Target, a site-specific DNA-methyltransferase (adenine-specific) from a Schekmanbacteria bacterium, possibly just one domain of it: MHFDAYYMGKLPIKQISLEGQRPFIDLVNKILSLTQSEDYFENPQKQAKVKEFQRQIDQLVYKLYGLTDEEIKIVEGEINGKK

Starting design, an 88-residue minibinder: MASRRGSRRSRRFARIVAVLVTKMGIQLQEALQQREGDPEEVLEEYSERAERMVRRAARRLGPEDVRELRQEFDAFFDEMRREIRRRQ

Modelled complex:
Amino acid sequence: MHFDAYYMGKLPIKQISLEGQRPFIDLVNKILSLTQSEDYFENPQKQAKVKEFQRQIDQLVYKLYGLTDEEIKIVEGEINGKK
Amino acid sequence: MASRRGSRRSRRFARIVAVLVTKMGIQLQEALQQREGDPEEVLEEYSERAERMVRRAARRLGPEDVRELRQEFDAFFDEMRREIRRRQ
């Protein structure tokens, strides 16, 4: 039983099949494998990979809900506080 | 003209609300598994992040959507507190 699947089921989102949840779980596991490595804080390439996987998670979330470019701009620019 | 009660417009902002809650949940989940410290401390830190996000969202979203966002965050963090305490 995945801890990630439990949290996804608690969020107020459209019901997502286990197949639909799999890309999110895979990306989170990739992030964790890098951040839990012993040399993570001394390895800028691993840190950059984590940032890239986090960006991919964001893109998956936007696709999941079908956000337009304008809605993404609102989320990333006006609510997150950074472009 | 659509309803003046705003039910149709809240559907668009409902997607943004769902995205914000989903992103917060993923970020919390990542932090809980990455950090070795007390999970309740991580939870409270992210609860404060959520409150700041609600205040920023209030500048753009209508009051019904902000109320829904706050309610969804409160429910989510309350459930996470119960789950963490159950696992200790």
């Amino acid at each position: 039983m995945h801890f990630d699947a439990y949290y996804m089921g608690k969020l107020p989102i459209k019901q997502i099949s286990l197949e639909g949840q799999r890309p999110f779980i895979d990306l989170v596991n990739k992030i964790l494998s890098l951040t839990q490595s012993e040399d993570y804080f001394e390895n800028p390439q691993k840190q950059a990979k984590v940032k890239e996987f986090q960006r991919q998670i964001d893109q998956l979330v936007y696709k999941l809900y079908g956000l337009t470019d304008e809605e993404i701009k609102i989320v990333e620019g006006e609510i997150n506080g950074k472009k | 003209m659509a309803s003046r009660r705003g039910s149709r417009r809240s559907r668009r902002f409902a997607r943004i609300v769902a995205v914000l809650v989903t992103k917060m949940g993923i970020q919390l989940q990542e932090a809980l598994q990455q950090r070795e410290g007390d999970p309740e401390e991580v939870l409270e830190e992210y609860s404060e992040r959520a409150e700041r996000m609600v205040r920023r969202a209030a500048r753009r979203l209508g009051p019904e959507d902000v109320r829904e966002l706050r309610q969804e965050f409160d429910a989510f963090f309350d459930e996470m507190r119960r789950e963490i305490r159950r696992r200790q």

The site is mostly helical. One end of it is formed by target Y62, Y65, L67, E71, I74, V75 and I79, the middle by L11, I13, F24 and V61, and the other end by F3, Y7, L32 and T35. The binder lays its first helix along this surface, while its second helix reaches target I74, E78 and I79 and its third reaches Y6, K10 and L11.

All structures and binding outcomes here are computed, and none is measured. Each mutant is built on the incumbent, the best design so far, and compared with it.

## Mutant 1

K23→V/Q29→K/E72→Y sharply decreases predicted affinity. In the starting design, binder K23 hydrogen-bonds to target Y62, Q29 lies against target F3 and Y7, and E72 only grazes target P12. The mutant cannot be placed reliably on the target, so contacts offer no explanation. The starting design remains the incumbent.

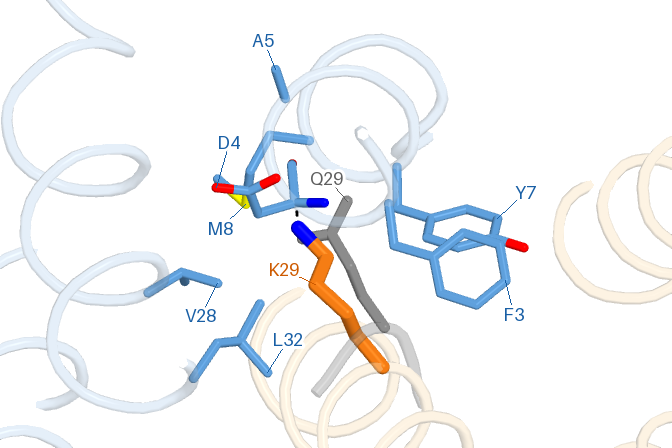
Binder Q29→K near target F3, Y7 and L32, with the old side chain gray, the new one orange and target residues blue. Dashes in these pictures mark polar contacts in a single prediction; the discussion ignores those that don't recur across predictions.

## Mutant 2

With F13→Y/A14→G/A18→G, predicted affinity is higher. Binder F13 had no lasting contact, but Y13 rests on target E71 and I74. G18 trades alanine's packing against target Y65 for a backbone hydrogen bond to it, while position 14 stays off the interface. Binder R11 also gains a salt bridge to target E70. Glycine may let the helix approach Y65 more closely, though no mutation is tested alone. This mutant becomes the incumbent.

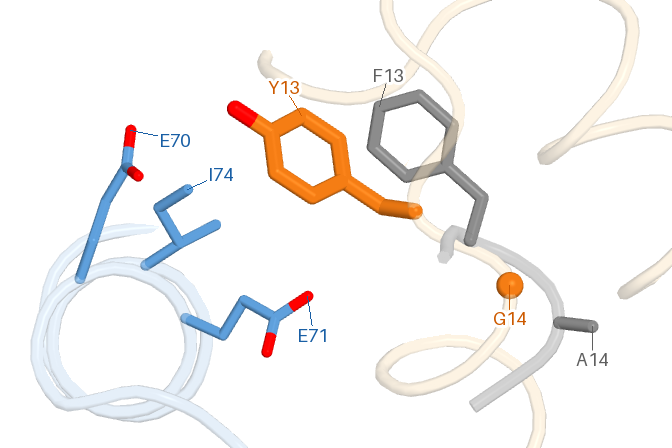
Binder F13→Y and A14→G with target E70, E71 and I74.

## Mutant 3

L20→N/Q33→R/R49→K/F76→L is predicted to destabilize the complex greatly. Binder N20 gives up leucine's contact with target I79, and L76 hardly reaches target P12, where the phenylalanine sat. R33 hydrogen-bonds to target N29 but leaves M1 and Y7. Position 49 makes no steady contact either way. Lost hydrophobic packing is a likely cause, and the incumbent stays.

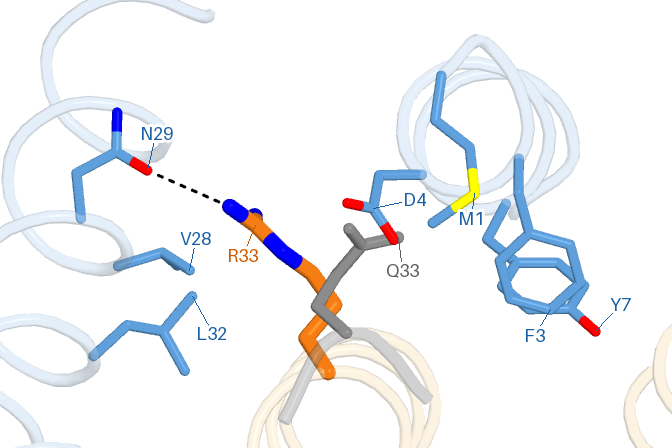
Binder Q33→R with target M1, Y7, N29 and L32.

## Mutant 4

Predicted affinity decreases with V19→A/A57→Q/R60→F. Binder V19 sits among target V61, Y62, Y65 and L67, and alanine reaches only the last two. Q57 swaps packing on target I79 for a hydrogen bond to the V75 backbone. F60 picks up target I79 and N80 but forfeits the salt bridge to E78. An underfilled pocket and the lost charge pair may both contribute. Nothing is carried forward.

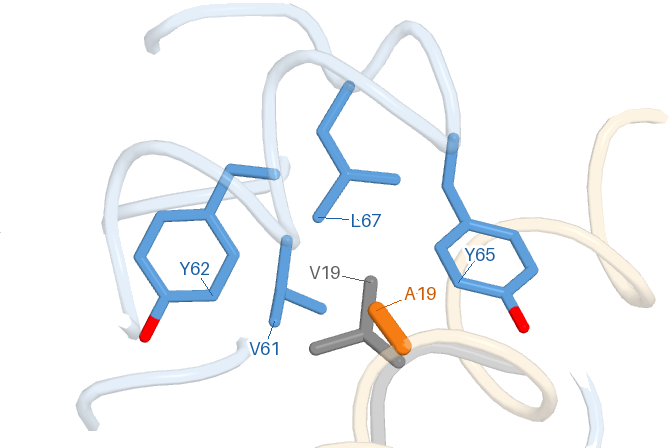
Binder V19→A among target V61, Y62, Y65 and L67.

## Mutant 5

For I16→R/G18→L/Q33→F/R56→H, predicted affinity is much lower. Binder R16 keeps only V75 of isoleucine's target partners, losing E71 and I74. L18 puts a side chain against target Y65 in place of the backbone hydrogen bond, and H56 loses the hold on target I79. F33 extends to target H2 and F3, which apparently cannot offset those losses. The incumbent is unchanged.

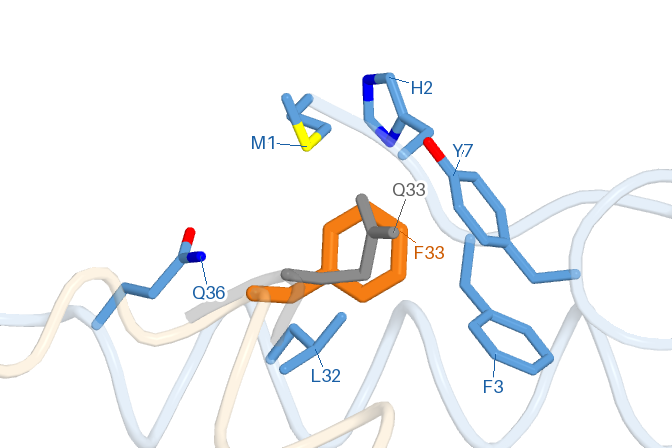
Binder Q33→F with target M1, H2, F3, Y7 and L32.

## Mutant 6

E30→I/Q33→L/R59→I/M80→I increases predicted affinity. Binder I30 lies on target V28 and I31, where glutamate lay on V28 and L32. L33 keeps target M1, Y7 and L32, and adds F3 and a backbone hydrogen bond to Q36. I59 and I80 make no steady contact. Aliphatic side chains at 30 and 33 plausibly suit this oily surface better than polar ones, though their shares cannot be separated. All four mutations pass into the new incumbent.

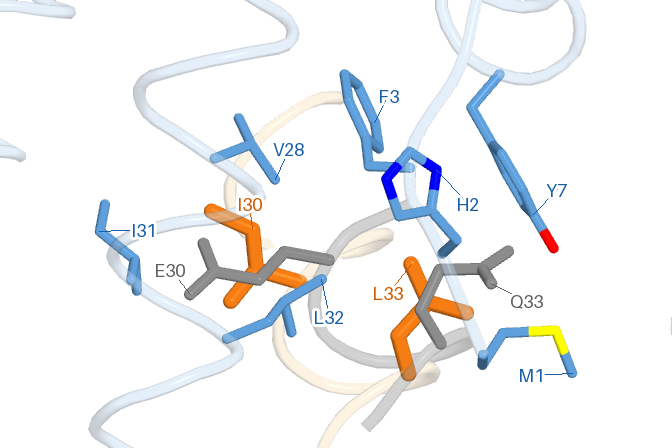
Binder Q33→L and E30→I with target F3, Y7, V28, I31 and L32.

## Mutant 7

S7→P/V17→I/L33→K is predicted to destabilize the complex. Binder positions 7 and 17 stay off the interface. K33 touches the same nonpolar target residues as leucine but loses the backbone hydrogen bond to Q36, and binder Y13 slips off target I74. Placing a charge in a hydrophobic patch may be the cost. The mutant is dropped.

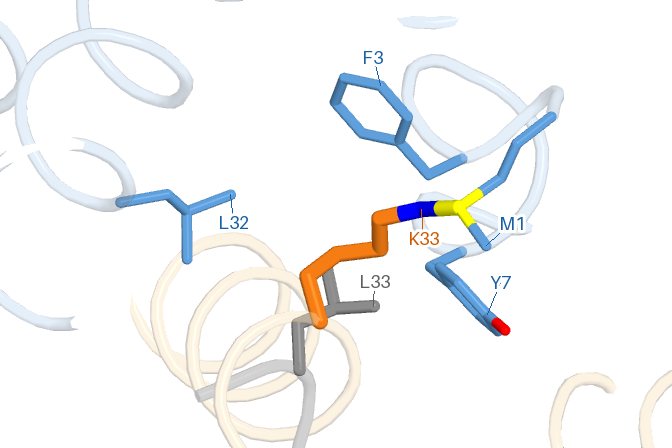
Binder L33→K with target M1, F3, Y7 and L32.

## Mutant 8

Predicted affinity falls steeply with R15→K/G18→Q/V21→D. Binder K15 preserves the salt bridge to target E71 but shifts from Y65 to G66 and L67. Q18, like leucine earlier, contacts target Y65 without glycine's backbone hydrogen bond. D21 still meets target P12, now setting a carboxylate against a nonpolar ring. Either of the last two changes could be costly, and the incumbent stands.

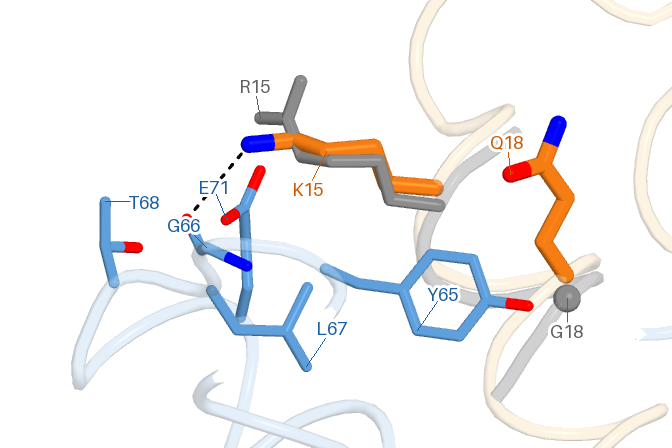
Binder R15→K and G18→Q with target Y65, G66, L67 and E71.

## Mutant 9

V21→W/T22→G/L33→F/E83→Y gives far lower predicted affinity. No dependable binding arrangement emerges, so only the old contacts are informative. Binder T22 nestles against target I13, V61 and Y65 and hydrogen-bonds to Y65, which a glycine has no side chain to do. Tyrosine at 83 likewise cannot replace the salt bridge to target K10. The incumbent is kept.

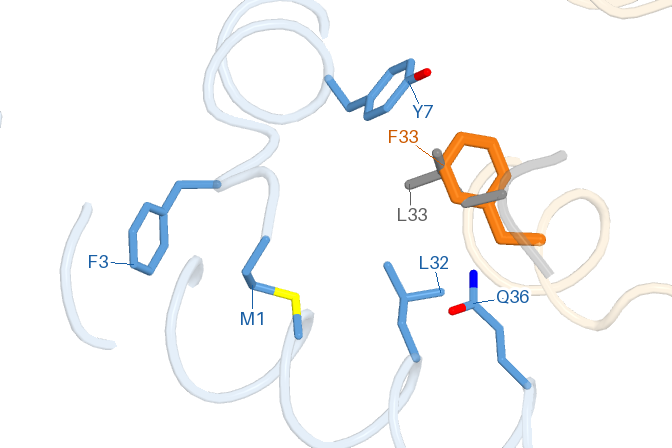
Binder L33→F with target M1, F3, Y7, L32 and Q36.

## Mutant 10

A large predicted destabilization of the complex follows I16→W/V19→L/L20→E/I30→V. The model again finds no convincing placement. In the incumbent, binder I16, V19 and L20 together cover the hydrophobic stretch from target V61 to I79. Extra bulk and a new charge may disrupt that fit, but there are no new contacts to confirm it. None of these mutations is retained.

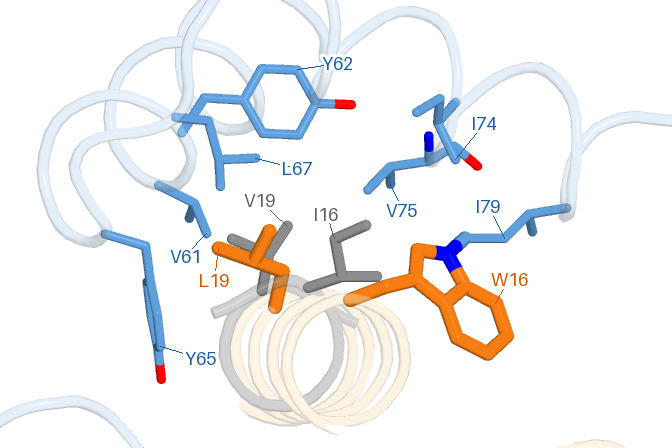
Binder V19→L and I16→W with target Y62, Y65, L67, I74 and V75.

## Mutant 11

With T22→F/L33→Y/Q34→Y, predicted affinity decreases greatly. Binder F22 reaches further, adding target L11, I16, F24 and L64, yet the hydrogen bonds from binder positions 22 and 18 to target Y65 both disappear. Y33 leaves target F3 and Y7, and Y34 loses the hydrogen bond to target T35. Broader contact evidently need not mean a better fit. The incumbent holds.

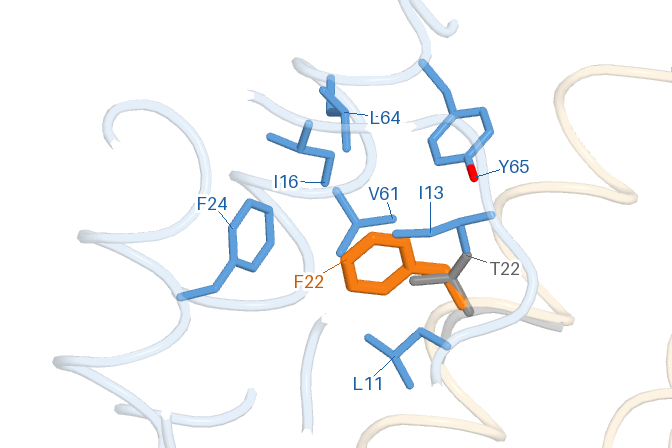
Binder T22→F among target L11, I13, F24, V61 and Y65.

## Mutant 12

Predicted affinity is lower for V21→L/Q29→W/R87→M. Binder L21 still touches target P12, and position 87 stays uninvolved. W29 spreads onto target K10 and L11 but loses glutamine's hydrogen bond to the Y7 backbone. Binder T22 and K23 also lose packing on target Y65 and V61 respectively, suggesting that the larger residues nudge the helix. The mutant is set aside.

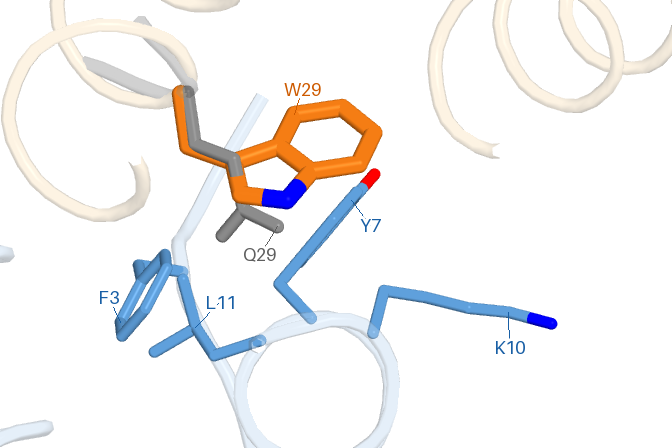
Binder Q29→W with target F3, Y7, K10 and L11.

## Mutant 13

I26→L/E72→G/E83→D leaves predicted affinity about the same. Binder L26 keeps target L11 and F24 and adds F3, while G72 loses only a glancing touch on target P12. D83 retains the hydrogen bond to target Y6 but not the salt bridge to K10. These changes are either tolerated or cancel out, and the incumbent is not replaced.

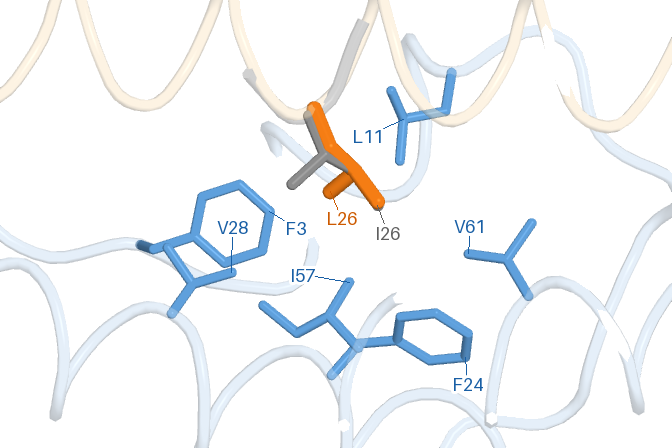
Binder I26→L with target F3, L11 and F24.

## Mutant 14

I16→V/V19→F/L20→Q/R60→L is predicted to destabilize the complex severely. Binder F19 keeps valine's partners and adds target V75. However, V16 loses target E71 and I74, Q20 leaves target I79, and L60 no longer reaches target E78. The binder's cover of the target helix spanning E71 to E78 thins, which probably matters. The incumbent carries on.

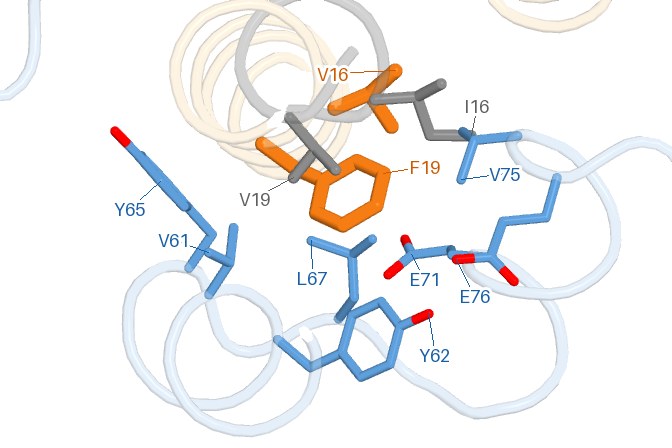
Binder V19→F and I16→V with target Y62, Y65, L67, E71 and V75.

## Mutant 15

T22→Y/K23→N/Q29→L lowers predicted affinity by a wide margin. Binder Y22 gains target L11 and F24 but loses Y65 altogether. N23 reduces the salt bridge with target D58 to a hydrogen bond, and L29 cannot bond to the target Y7 backbone. Weakening these polar anchors together is a plausible explanation. The mutant is discarded.

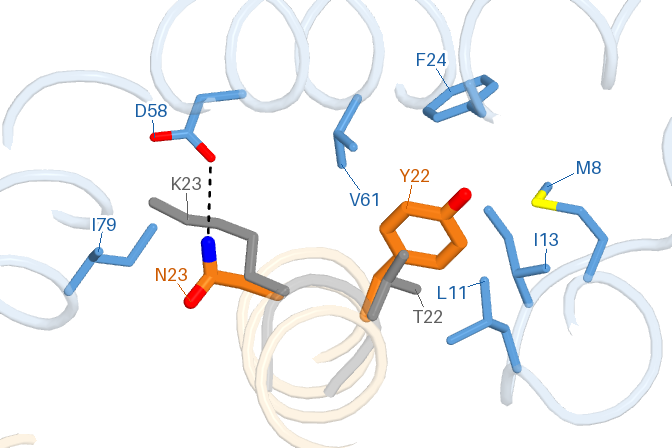
Binder T22→Y and K23→N with target L11, F24, D58 and V61.

## Mutant 16

Predicted affinity drops substantially with I16→V/V19→L/R56→M/E83→D. Binder V16 loses target I74, and L19 extends to target V75 while neighboring binder L20 comes off target I79. M56 makes no steady contact, and D83 loses the salt bridge to target K10. Since D83 also appears in a neutral mutant, the reshaped packing at 16 and 19 is the likelier cause. The incumbent remains.

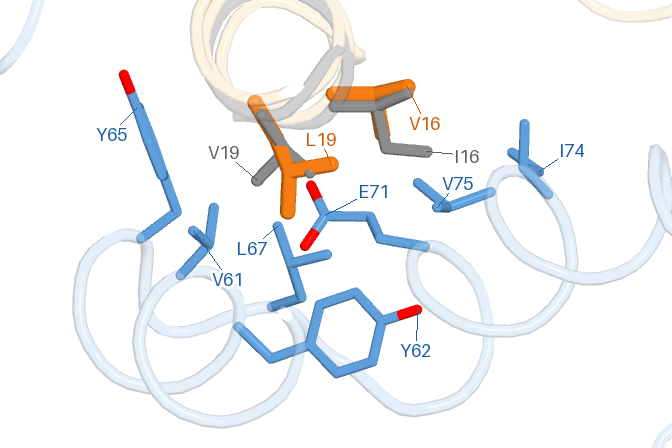
Binder V19→L and I16→V with target Y65, L67, I74 and V75.

## Mutant 17

Q29→N/Q34→V/R60→N has much lower predicted affinity. Binder N29 touches target F3 but loses Y7, presumably being too short. V34 gains target L32 but cannot hydrogen-bond to T35. N60 hydrogen-bonds to target E78 but leaves I74. Reach seems to matter along with polarity, and the incumbent is retained.

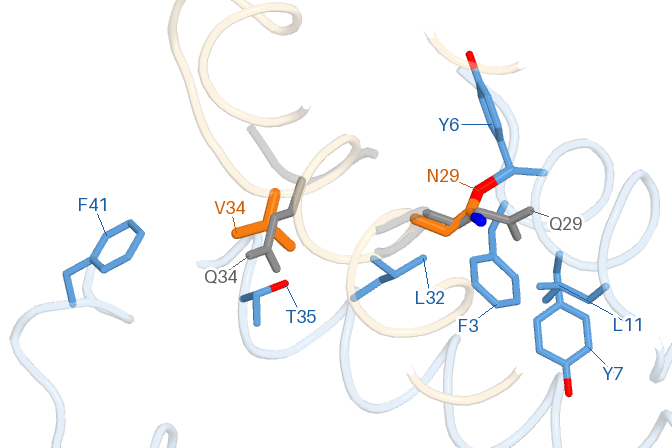
Binder Q29→N and Q34→V with target F3, Y7, L32 and T35.

## Mutant 18

For V19→A/L33→K/E64→S/R86→A, predicted affinity decreases markedly. Binder A19 now contacts only target Y65, and K33 loses target M1. Position 64 is off the interface. A86 removes a positive charge near target K10, but any relief seems outweighed by the emptier pocket at 19 and the charge at 33. These mutations are not kept.

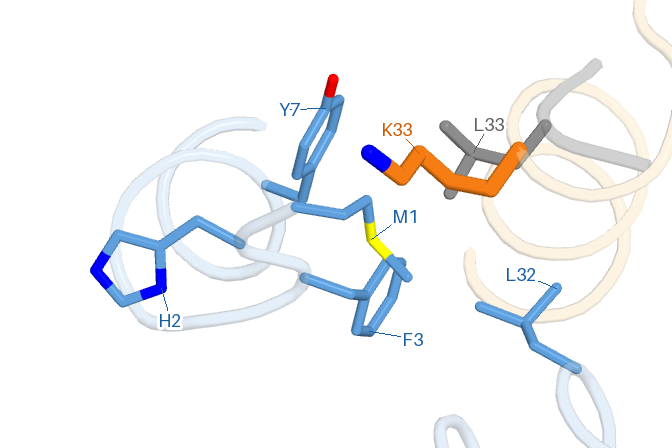
Binder L33→K with target M1, F3, Y7 and L32.

## Mutant 19

G18→F/I26→E/Q34→N/R87→M is predicted to destabilize the complex strongly. The mutant has no trustworthy bound structure to inspect. Judging from the incumbent, binder F18 might crowd target Y65, and E26 would bring a charge to hydrophobic target L11 and F24. The incumbent stays.

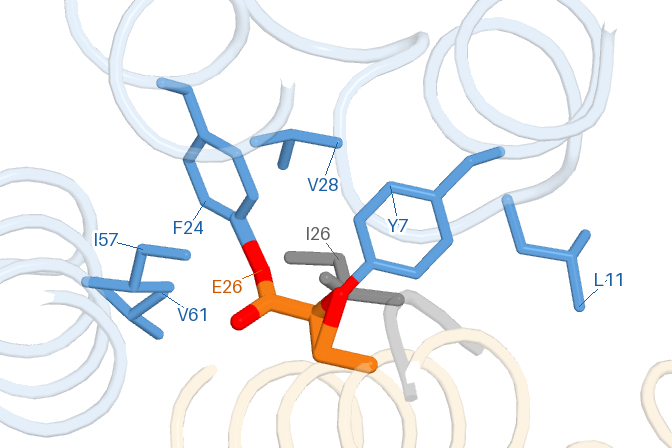
Binder I26→E with target L11, F24 and V61.

## The final design

The best design is mutant 6, which combines F13→Y/A14→G/A18→G with E30→I/Q33→L/R59→I/M80→I. Its predicted affinity is far higher than that of the starting design, and its interface is modelled with confidence.

Final sequence: MASRRGSRRSRRYGRIVGVLVTKMGIQLQIALLQREGDPEEVLEEYSERAERMVRRAAIRLGPEDVRELRQEFDAFFDEIRREIRRRQ

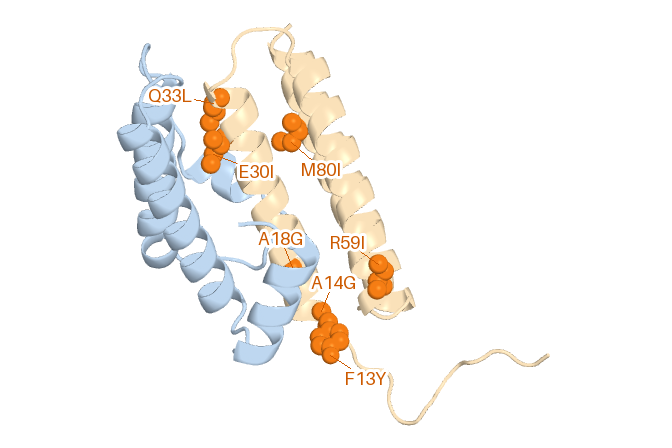
The whole final complex, with the target pale blue, the binder pale orange and the side chains that differ from the start as orange spheres.

## What this target wants

The predictions favor a first helix with well-fitted aliphatic side chains, although mutations always come in groups and single-position preferences are inferences. Binder I16, V19 and L20 cover the patch around target Y62, L67, V75 and I79, with Y13 on target I74. Isoleucine or leucine at 26 suits target L11 and F24, and I30 and L33 suit the surface around target F3, Y7, V28 and L32.

Small residues are favored beside target Y65, where binder G18 and T22 both hydrogen-bond. Longer polar side chains supply the other anchors: binder R15 to target E71, K23 to D58, Q29 to the Y7 backbone and Q34 to T35. From the other helices, binder R60 lies on target I74 and E78, F76 covers L11 and P12, and E79 and E83 pair with K10.

The predictions argue against any side chain larger than glycine at binder position 18, aromatics at 22, resizing 16 or 19, polar residues at 20, charges at 21, 26 or 33, and trading a hydrogen bond for extra bulk.